Researcher: The target is Thymocyte nuclear protein 1: MNRKRPRSPAGVQYWLMKSEPNKFSIDDLKKCTRSPWDGVRNYAARNNMKLMKVGDCVLFYHSNAKPSGVVGLASVVKTAYPDHTALDPKSEYYDARASKKNPWEMVDVQFEEKFASIVSLEELKKEKKLQAMQLFSQSRLSVQPVEKSEYDHVVSLGRKK

The starting design is an 84-residue minibinder: DEDIRRVYELVRENLDDEEYESFIEMLEYSLEDDEFTEEEFFNVIDFMESYAESEDARRFRRTFRKLQSVRNLRRLVRFLKRFQ

Modelled complex:
């Protein structure tokens, strides 16, 4: 069951964010420490980013990979602001329609932790505690909320690697 | 149009005012170039799946599929804007 979250929930929020490692990996984030999370072009994912607060916790997920899965942790360090890559014709994320009104936004994330090895999608699917995650029901959704209990469970799996 | 009214009901029952405005914005943005692609169709479906209960999201997908033409989607947007 997909339930709306309060617009201003008390305390820290938890997210899962997908990135293709051949474009931007956990190692890339570790190297630069802090990076904009640009290139999101899905309205539901954009709306999720608009709800983020500084200090929110992020499961960094490698998508479209062999294997796909959670590889580490990041945190939100800057709240949503306009995604300038939509306006740059040289960007792979360029969107000519954005010149009139840019609907696309980005946040900044900071590297927190890289697991010794990936918690693969196959491994995540076996976990009863994770069955309600949007990861499994909305495969196209690159930015999605997770419950604290789900976040904590994935972290425990990753730290056991 | 019966399908337009059905989509409106599903959207209004499941989206709050800000989400409703965002839904209209999404459709208008998609239609700016007078095309509606398969990718854009699934972006709309993804939107409703994020906010609506599972049964309503399935009903939305079934009905919305009937409205995929640019002409029908512009009619839908005009209808939705009457109730902002």
């Amino acid at each position: 069951m997909n339930r709306k979250r309060p617009r201003s929930p008390a305390g820290v929020q938890y997210w899962l964010m997908k990135s293709e490692p051949n474009k931007f990996s956990i190692d890339d984030l570790k190297k630069c420490t802090r990076s904009p999370w640009d290139g999101v072009r899905n309205y539901a994912a954009r709306n999720n980013m608009k709800l983020m607060k500084v200090g929110d916790c992020v499961l960094f997920y490698h998508s479209n990979a062999k294997p796909s899965g959670v590889v580490g942790l990041a945190s939100v360090v800057k709240t949503a602001y306009p995604d300038h890559t939509a306006l740059d014709p040289k960007s792979e994320y360029y969107d000519a329609r954005a010149s009139k009104k840019n609907p696309w936004e980005m946040v900044d994330v900071q590297f927190e932790e890289k697991f010794a090895s990936i918690v693969s999608l196959e491994e995540l699917k076996k976990e009863k505690k994770l069955q309600a995650m949007q990861l499994f029901s909305q495969s196209r959704l690159s930015v999605q909320p997770v419950e604290k209990s789900e976040y904590d469970h994935v972290v425990s799996l990753g730290r056991k690697k | 149009d019966e399908d337009i009214r059905r989509v409106y009901e599903l959207v209004r029952e499941n989206l709050d005012d800000e989400e409703y405005e965002s839904f209209i914005e999404m459709l208008e943005y998609s239609l700016e170039d007078d095309e509606f692609t398969e990718e854009e169709f699934f972006n709309v479906i993804d939107f409703m799946e994020s906010y609506a209960e599972s049964e309503d999201a399935r009903r939305f997908r079934r009905t919305f599929r009937k409205l995929q033409s640019v002409r029908n989607l512009r009619r839908l947007v005009r209808f939705l804007k009457r109730f902002q």

Where do they meet?

Modeller: The binder's second and third helices face a site built around target Y43 and N47, flanked by the basic K4, R7, R97, K100 and R140. All structures and binding changes here are computed by a model, and none is measured.

Researcher: The first mutant has E to R at position 18, T to D at position 37 and S to Q at position 50.

Modeller: Predicted affinity decreases. Binder E18 forms a salt bridge with target R7, whereas arginine, now matching its charge, finds no steady partner. Q50 trades serine's hydrogen bond to target Q138 for one to N48 and packing against A44. Position 37 makes no lasting contact either way. The starting design remains the current lead.

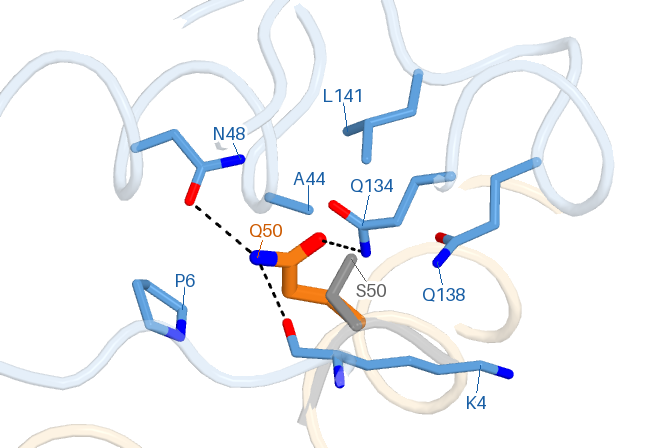
S to Q at position 50 near target A44, N48 and Q138, with the old side chain gray, the new one orange and target residues blue. These views use one predicted model apiece and draw its polar contacts as dashes; a bond that most other predictions lack is treated as absent in the text.

Researcher: What about D to E at position 16 and Y to D at position 29?

Modeller: That is expected to reduce affinity. Binder Y29 nestles among target D95, R97, A98, P103 and W104, hydrogen bonding to D95, W104 and the A98 backbone. Aspartate manages only a hydrogen bond to target Y43, and a small acid probably suits a niche containing D95 poorly. Position 16 also loses its salt bridge to target R7.

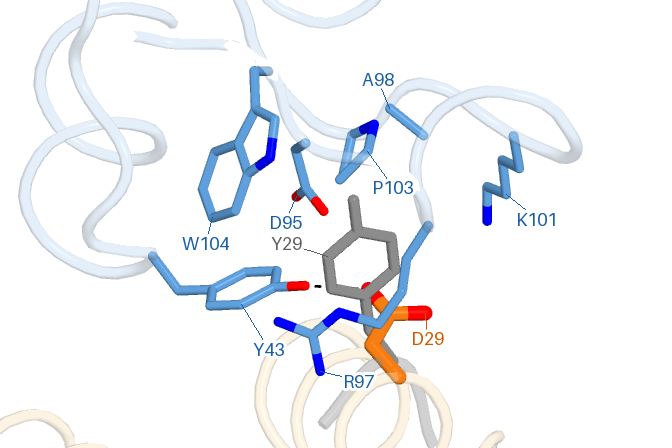
Y to D at position 29, with target Y43, D95, R97, P103 and W104.

Researcher: And D to S at position 46 with E to D at position 49?

Modeller: Predicted affinity is essentially unchanged, so the lead stays. Binder D46 pairs with target R140 and hydrogen bonds to N42 and Q138, which serine merely grazes. D49 swaps packing on target Q138 for backbone hydrogen bonds to it and N2. The salt bridge may be dispensable, or the new contacts may compensate.

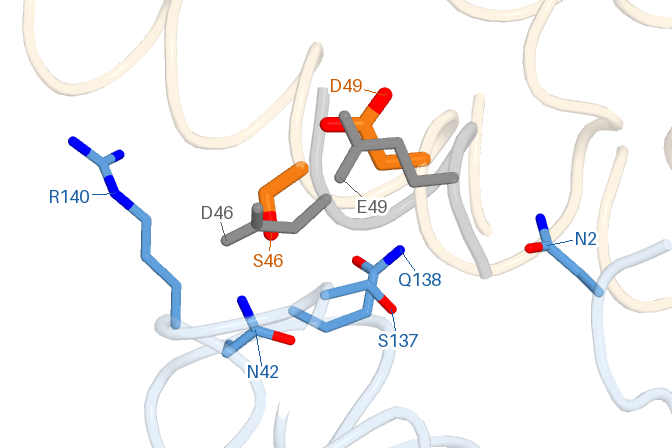
D to S at position 46 and E to D at position 49, near target N2, N42, Q138 and R140.

Researcher: Take F to Q at position 42, N to S at position 43 and F to N at position 47.

Modeller: This mutant underperforms in silico. Binder Q42 still rests against target R140, and position 43 is marginal before and after. Binder F47, however, packs against target Y43, which the smaller, polar asparagine only brushes. Losing that ring is a plausible cause, though it isn't isolated.

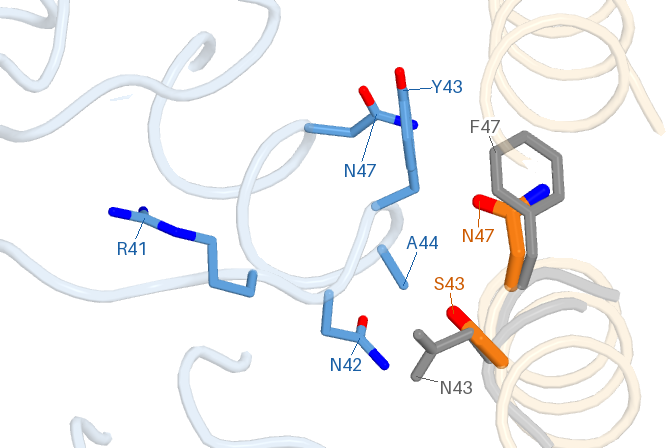
F to N at position 47 and N to S at position 43, beside target N42, Y43, A44 and N47.

Researcher: How about E to Y at position 25, N to H at position 43 and E to T at position 49?

Modeller: The predicted effect is strongly negative, and no reliable binding arrangement emerges. In the lead, binder E25 lies against target Y43 and binder E49 against target Q138, while position 43 hardly engages. Both glutamates go, but without a trustworthy structure the cause stays open.

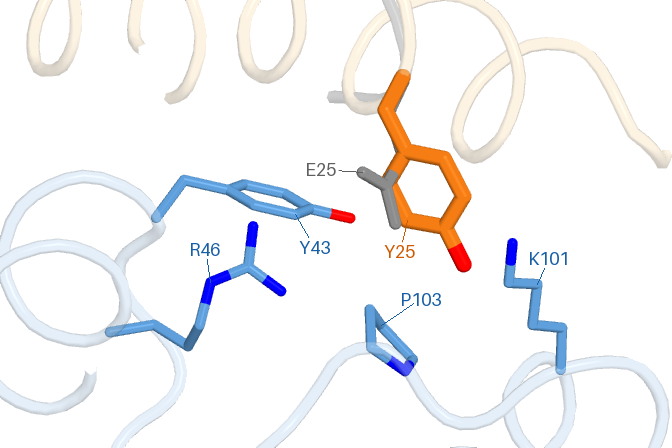
E to Y at position 25, with target Y43, R46, K101 and P103.

Researcher: Consider L to Y at position 15, E to L at position 18 and E to G at position 49.

Modeller: It is expected to be a weaker binder. Position 15 stays clear of the target. L18 packs on target N47 but cannot form the salt bridge to R7. G49 hydrogen bonds to target Q138 through the backbone, although glycine tends to destabilize helices. Binder Y29 also loses contact with target W104, so several explanations compete.

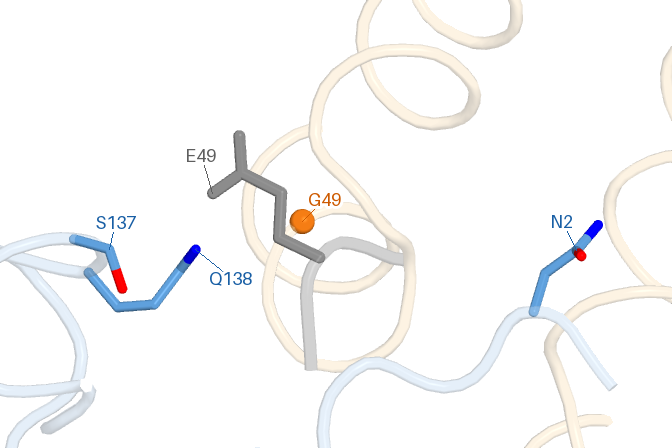
E to G at position 49, near target N2, S137 and Q138.

Researcher: What of M to E at position 26, Y to L at position 29 and Y to E at position 51?

Modeller: Predicted affinity decreases sharply, and the model cannot place the binder with confidence. In the lead, binder M26 packs on target Y43, Y29 occupies the niche beside D95, and Y51 touches target K4 and hydrogen bonds to N47. Exchanging methionine and both rings for acids and leucine probably removes too much fitted surface.

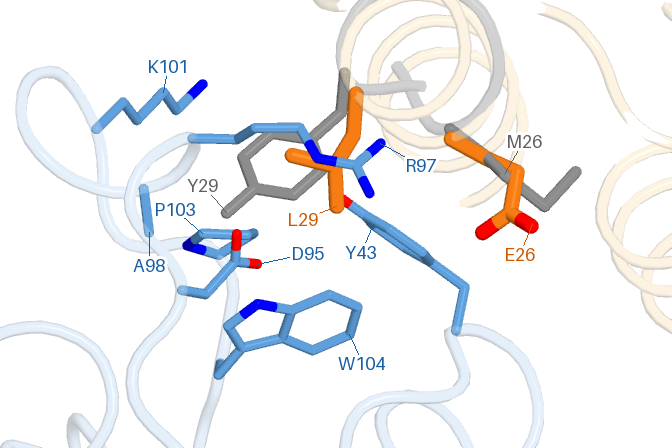
Y to L at position 29 and M to E at position 26, with target Y43, D95, R97 and W104.

Researcher: Suppose E to Y at position 40 and D to N at position 46.

Modeller: The predicted effect is neutral, and neither is kept. Position 40 gives up its salt bridge to target R97, and binder N46 only skims target Q138 and R140. New backbone hydrogen bonds from binder positions 49 and 50 may offset this. Again, the charge at position 46 looks optional.

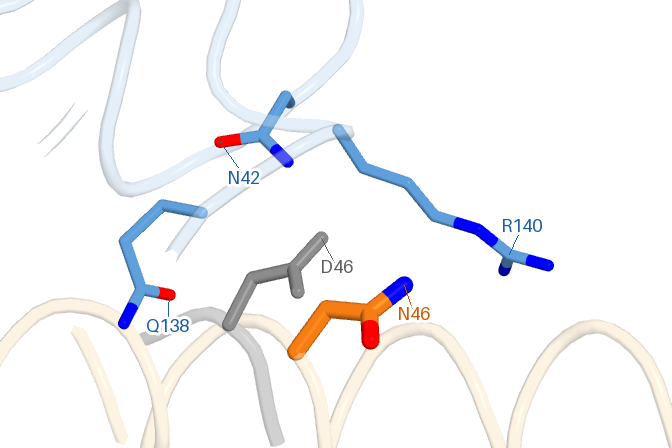
D to N at position 46, beside target N42, Q138 and R140.

Researcher: And N to D at position 14 with M to K at position 26?

Modeller: This is expected to reduce affinity greatly, leaving no dependable model of the complex. Binder N14 makes a backbone hydrogen bond to target K4, which aspartate could in principle retain. That makes M26 the likelier loss: a charged group may be a poor substitute for methionine against the ring of target Y43.

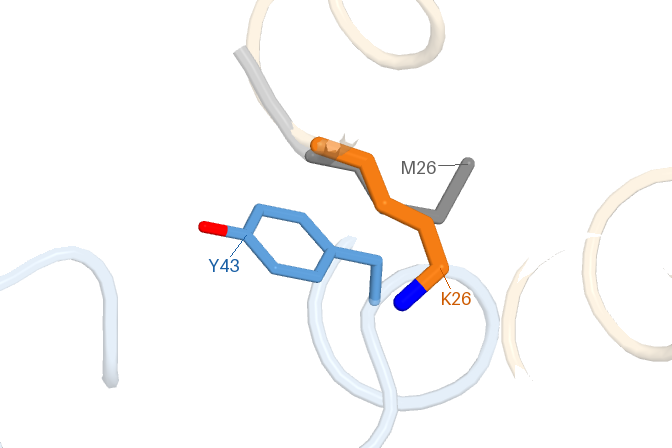
M to K at position 26, beside target Y43.

Researcher: What happens with E to R at position 19 and F to Y at position 42?

Modeller: It performs about as well as the lead in silico, without replacing it. Binder R19 exchanges the salt bridge to target K4 for a hydrogen bond to the R5 backbone, and Y42 lies against target R140 as phenylalanine does. Binder D16 also lets go of target R7, suggesting some tolerance at this edge.

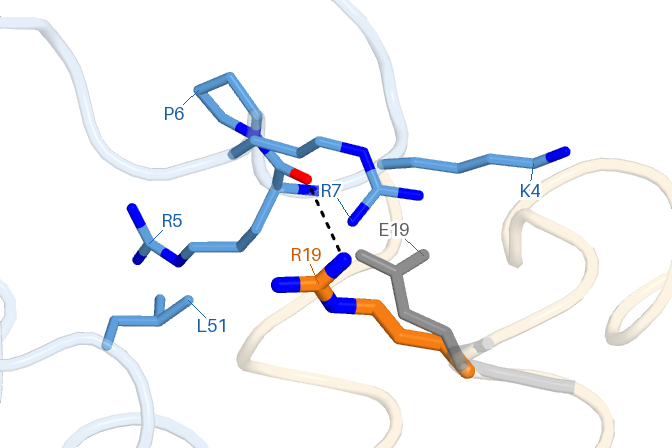
E to R at position 19, with target K4, R5, P6 and R7.

Researcher: Now R to V at position 12, Y to H at position 29 and S to A at position 50.

Modeller: Predicted affinity increases, making this the current lead. Binder H29 keeps the hydrogen bond to target D95 and the packing on R97, A98 and P103, though it releases W104. Unlike aspartate or leucine, histidine offers a flat ring that donates hydrogen bonds. Helix-friendly A50 trades the bond to target Q138 for a backbone bond to Q134, and binder F47 and Y51 gain packing on target A44, perhaps reflecting a snugger fit. Position 12 has no steady contact. All three carry forward, with their shares unresolved.

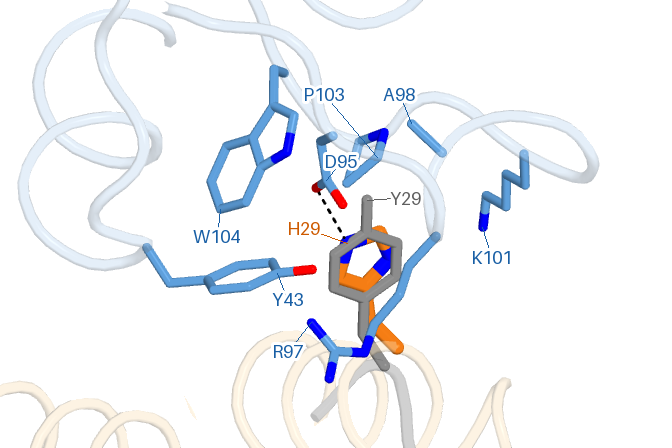
Y to H at position 29, among target Y43, D95, R97, A98, P103 and W104.

Researcher: On that background, E to D at position 40 and F to Y at position 47?

Modeller: These are expected to enhance affinity, and both join the lead. Binder D40 preserves the salt bridge to target R97 with a shorter side chain. Y47 retains the ring packing on target Y43 and A44 and adds a hydrogen bond to target N47. The added hydroxyl is an appealing explanation, but either substitution could contribute.

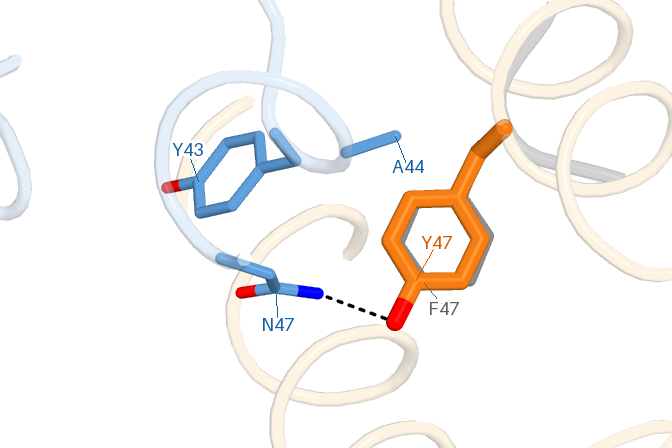
F to Y at position 47, with target Y43, A44 and N47.

Researcher: What about E to V at position 25 and Y to L at position 51?

Modeller: The mutant is expected to be a much weaker binder. In the current lead, E25 packs on target Y43 and forms a salt bridge with target R46; short, uncharged valine does neither. L51 touches target K4 instead of packing on A44 and hydrogen bonding to N47. The binder shifts, and its S22, H29 and Y47 lose contacts too.

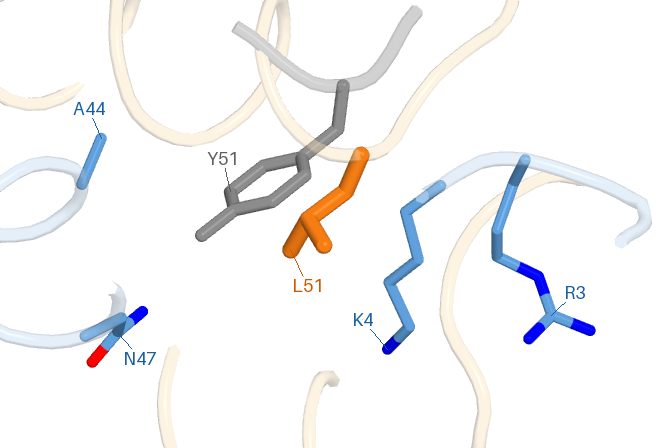
Y to L at position 51, near target K4, A44 and N47.

Researcher: And L to R at position 15 with E to K at position 25?

Modeller: It badly underperforms in silico, with no convincing placement on the target. Binder L15 has no steady target contact to lose, though arginine could disturb the fold. Lysine at position 25 would face the like charge of target R46, so repulsion is a reasonable inference.

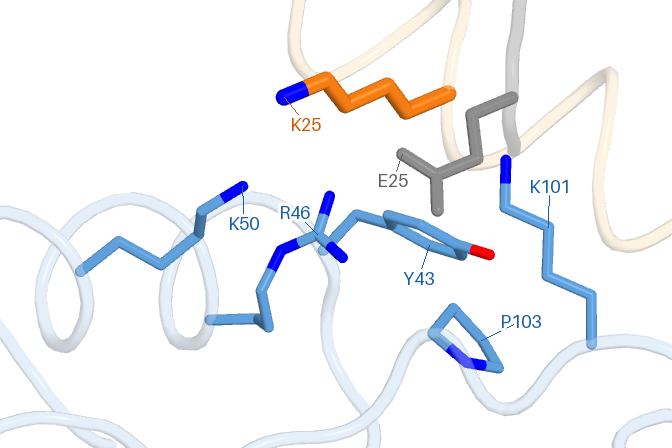
E to K at position 25, overlaid on the lead's pose, near target Y43, R46 and K50.

Researcher: How do E to V at position 19 and D to R at position 40 fare?

Modeller: The predicted effect is negative. Binder V19 loses the salt bridge to target K4. R40 packs against target R97, placing like charges together, and binder S30 and D33 lose their bonds to R97, although H29 gains hydrogen bonds there. Since each salt bridge disappears in an earlier mutant without predicted cost, repulsion may matter more.

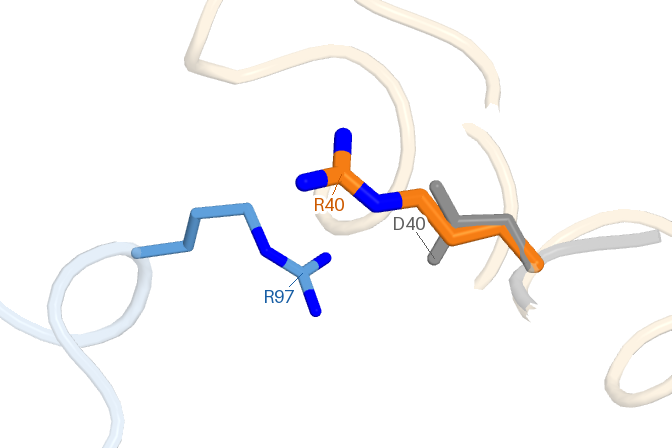
D to R at position 40, beside target R97.

Researcher: Which design comes out best?

Modeller: The one with V12, H29, D40, Y47 and A50. It is expected to be a much stronger binder than the start, and its interface is modelled with confidence: DEDIRRVYELVVENLDDEEYESFIEMLEHSLEDDEFTEEDFFNVIDYMEAYAESEDARRFRRTFRKLQSVRNLRRLVRFLKRFQ

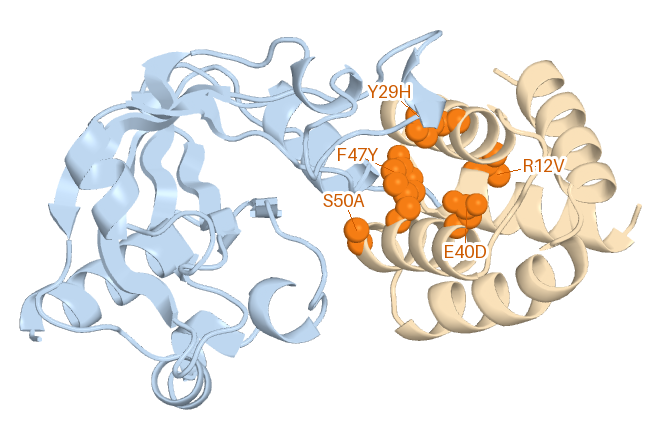
The final complex, with the target pale blue, the binder pale orange and side chains differing from the start as orange spheres.

Researcher: So what does this target want?

Modeller: The predictions favor covering target Y43 with binder E25, M26, H29 and Y47. They favor an acid at position 25 to meet target R46, an uncharged, hydrophobic side chain at 26, and a hydrogen-bonding ring at 29 for target D95. Tyrosines at 47 and 51 pack on target A44 and, with binder S22, hydrogen bond to target N47. A small residue suits position 50, and acids at 32, 33 and 40 complement target R97. Positions 42 and 46 appear more forgiving.

The predictions disfavor replacing E25, putting charge at 26, removing the rings at 29, 47 or 51, and pointing positive side chains at target R46 or R97. Every mutant combines substitutions, so each of these preferences is an inference.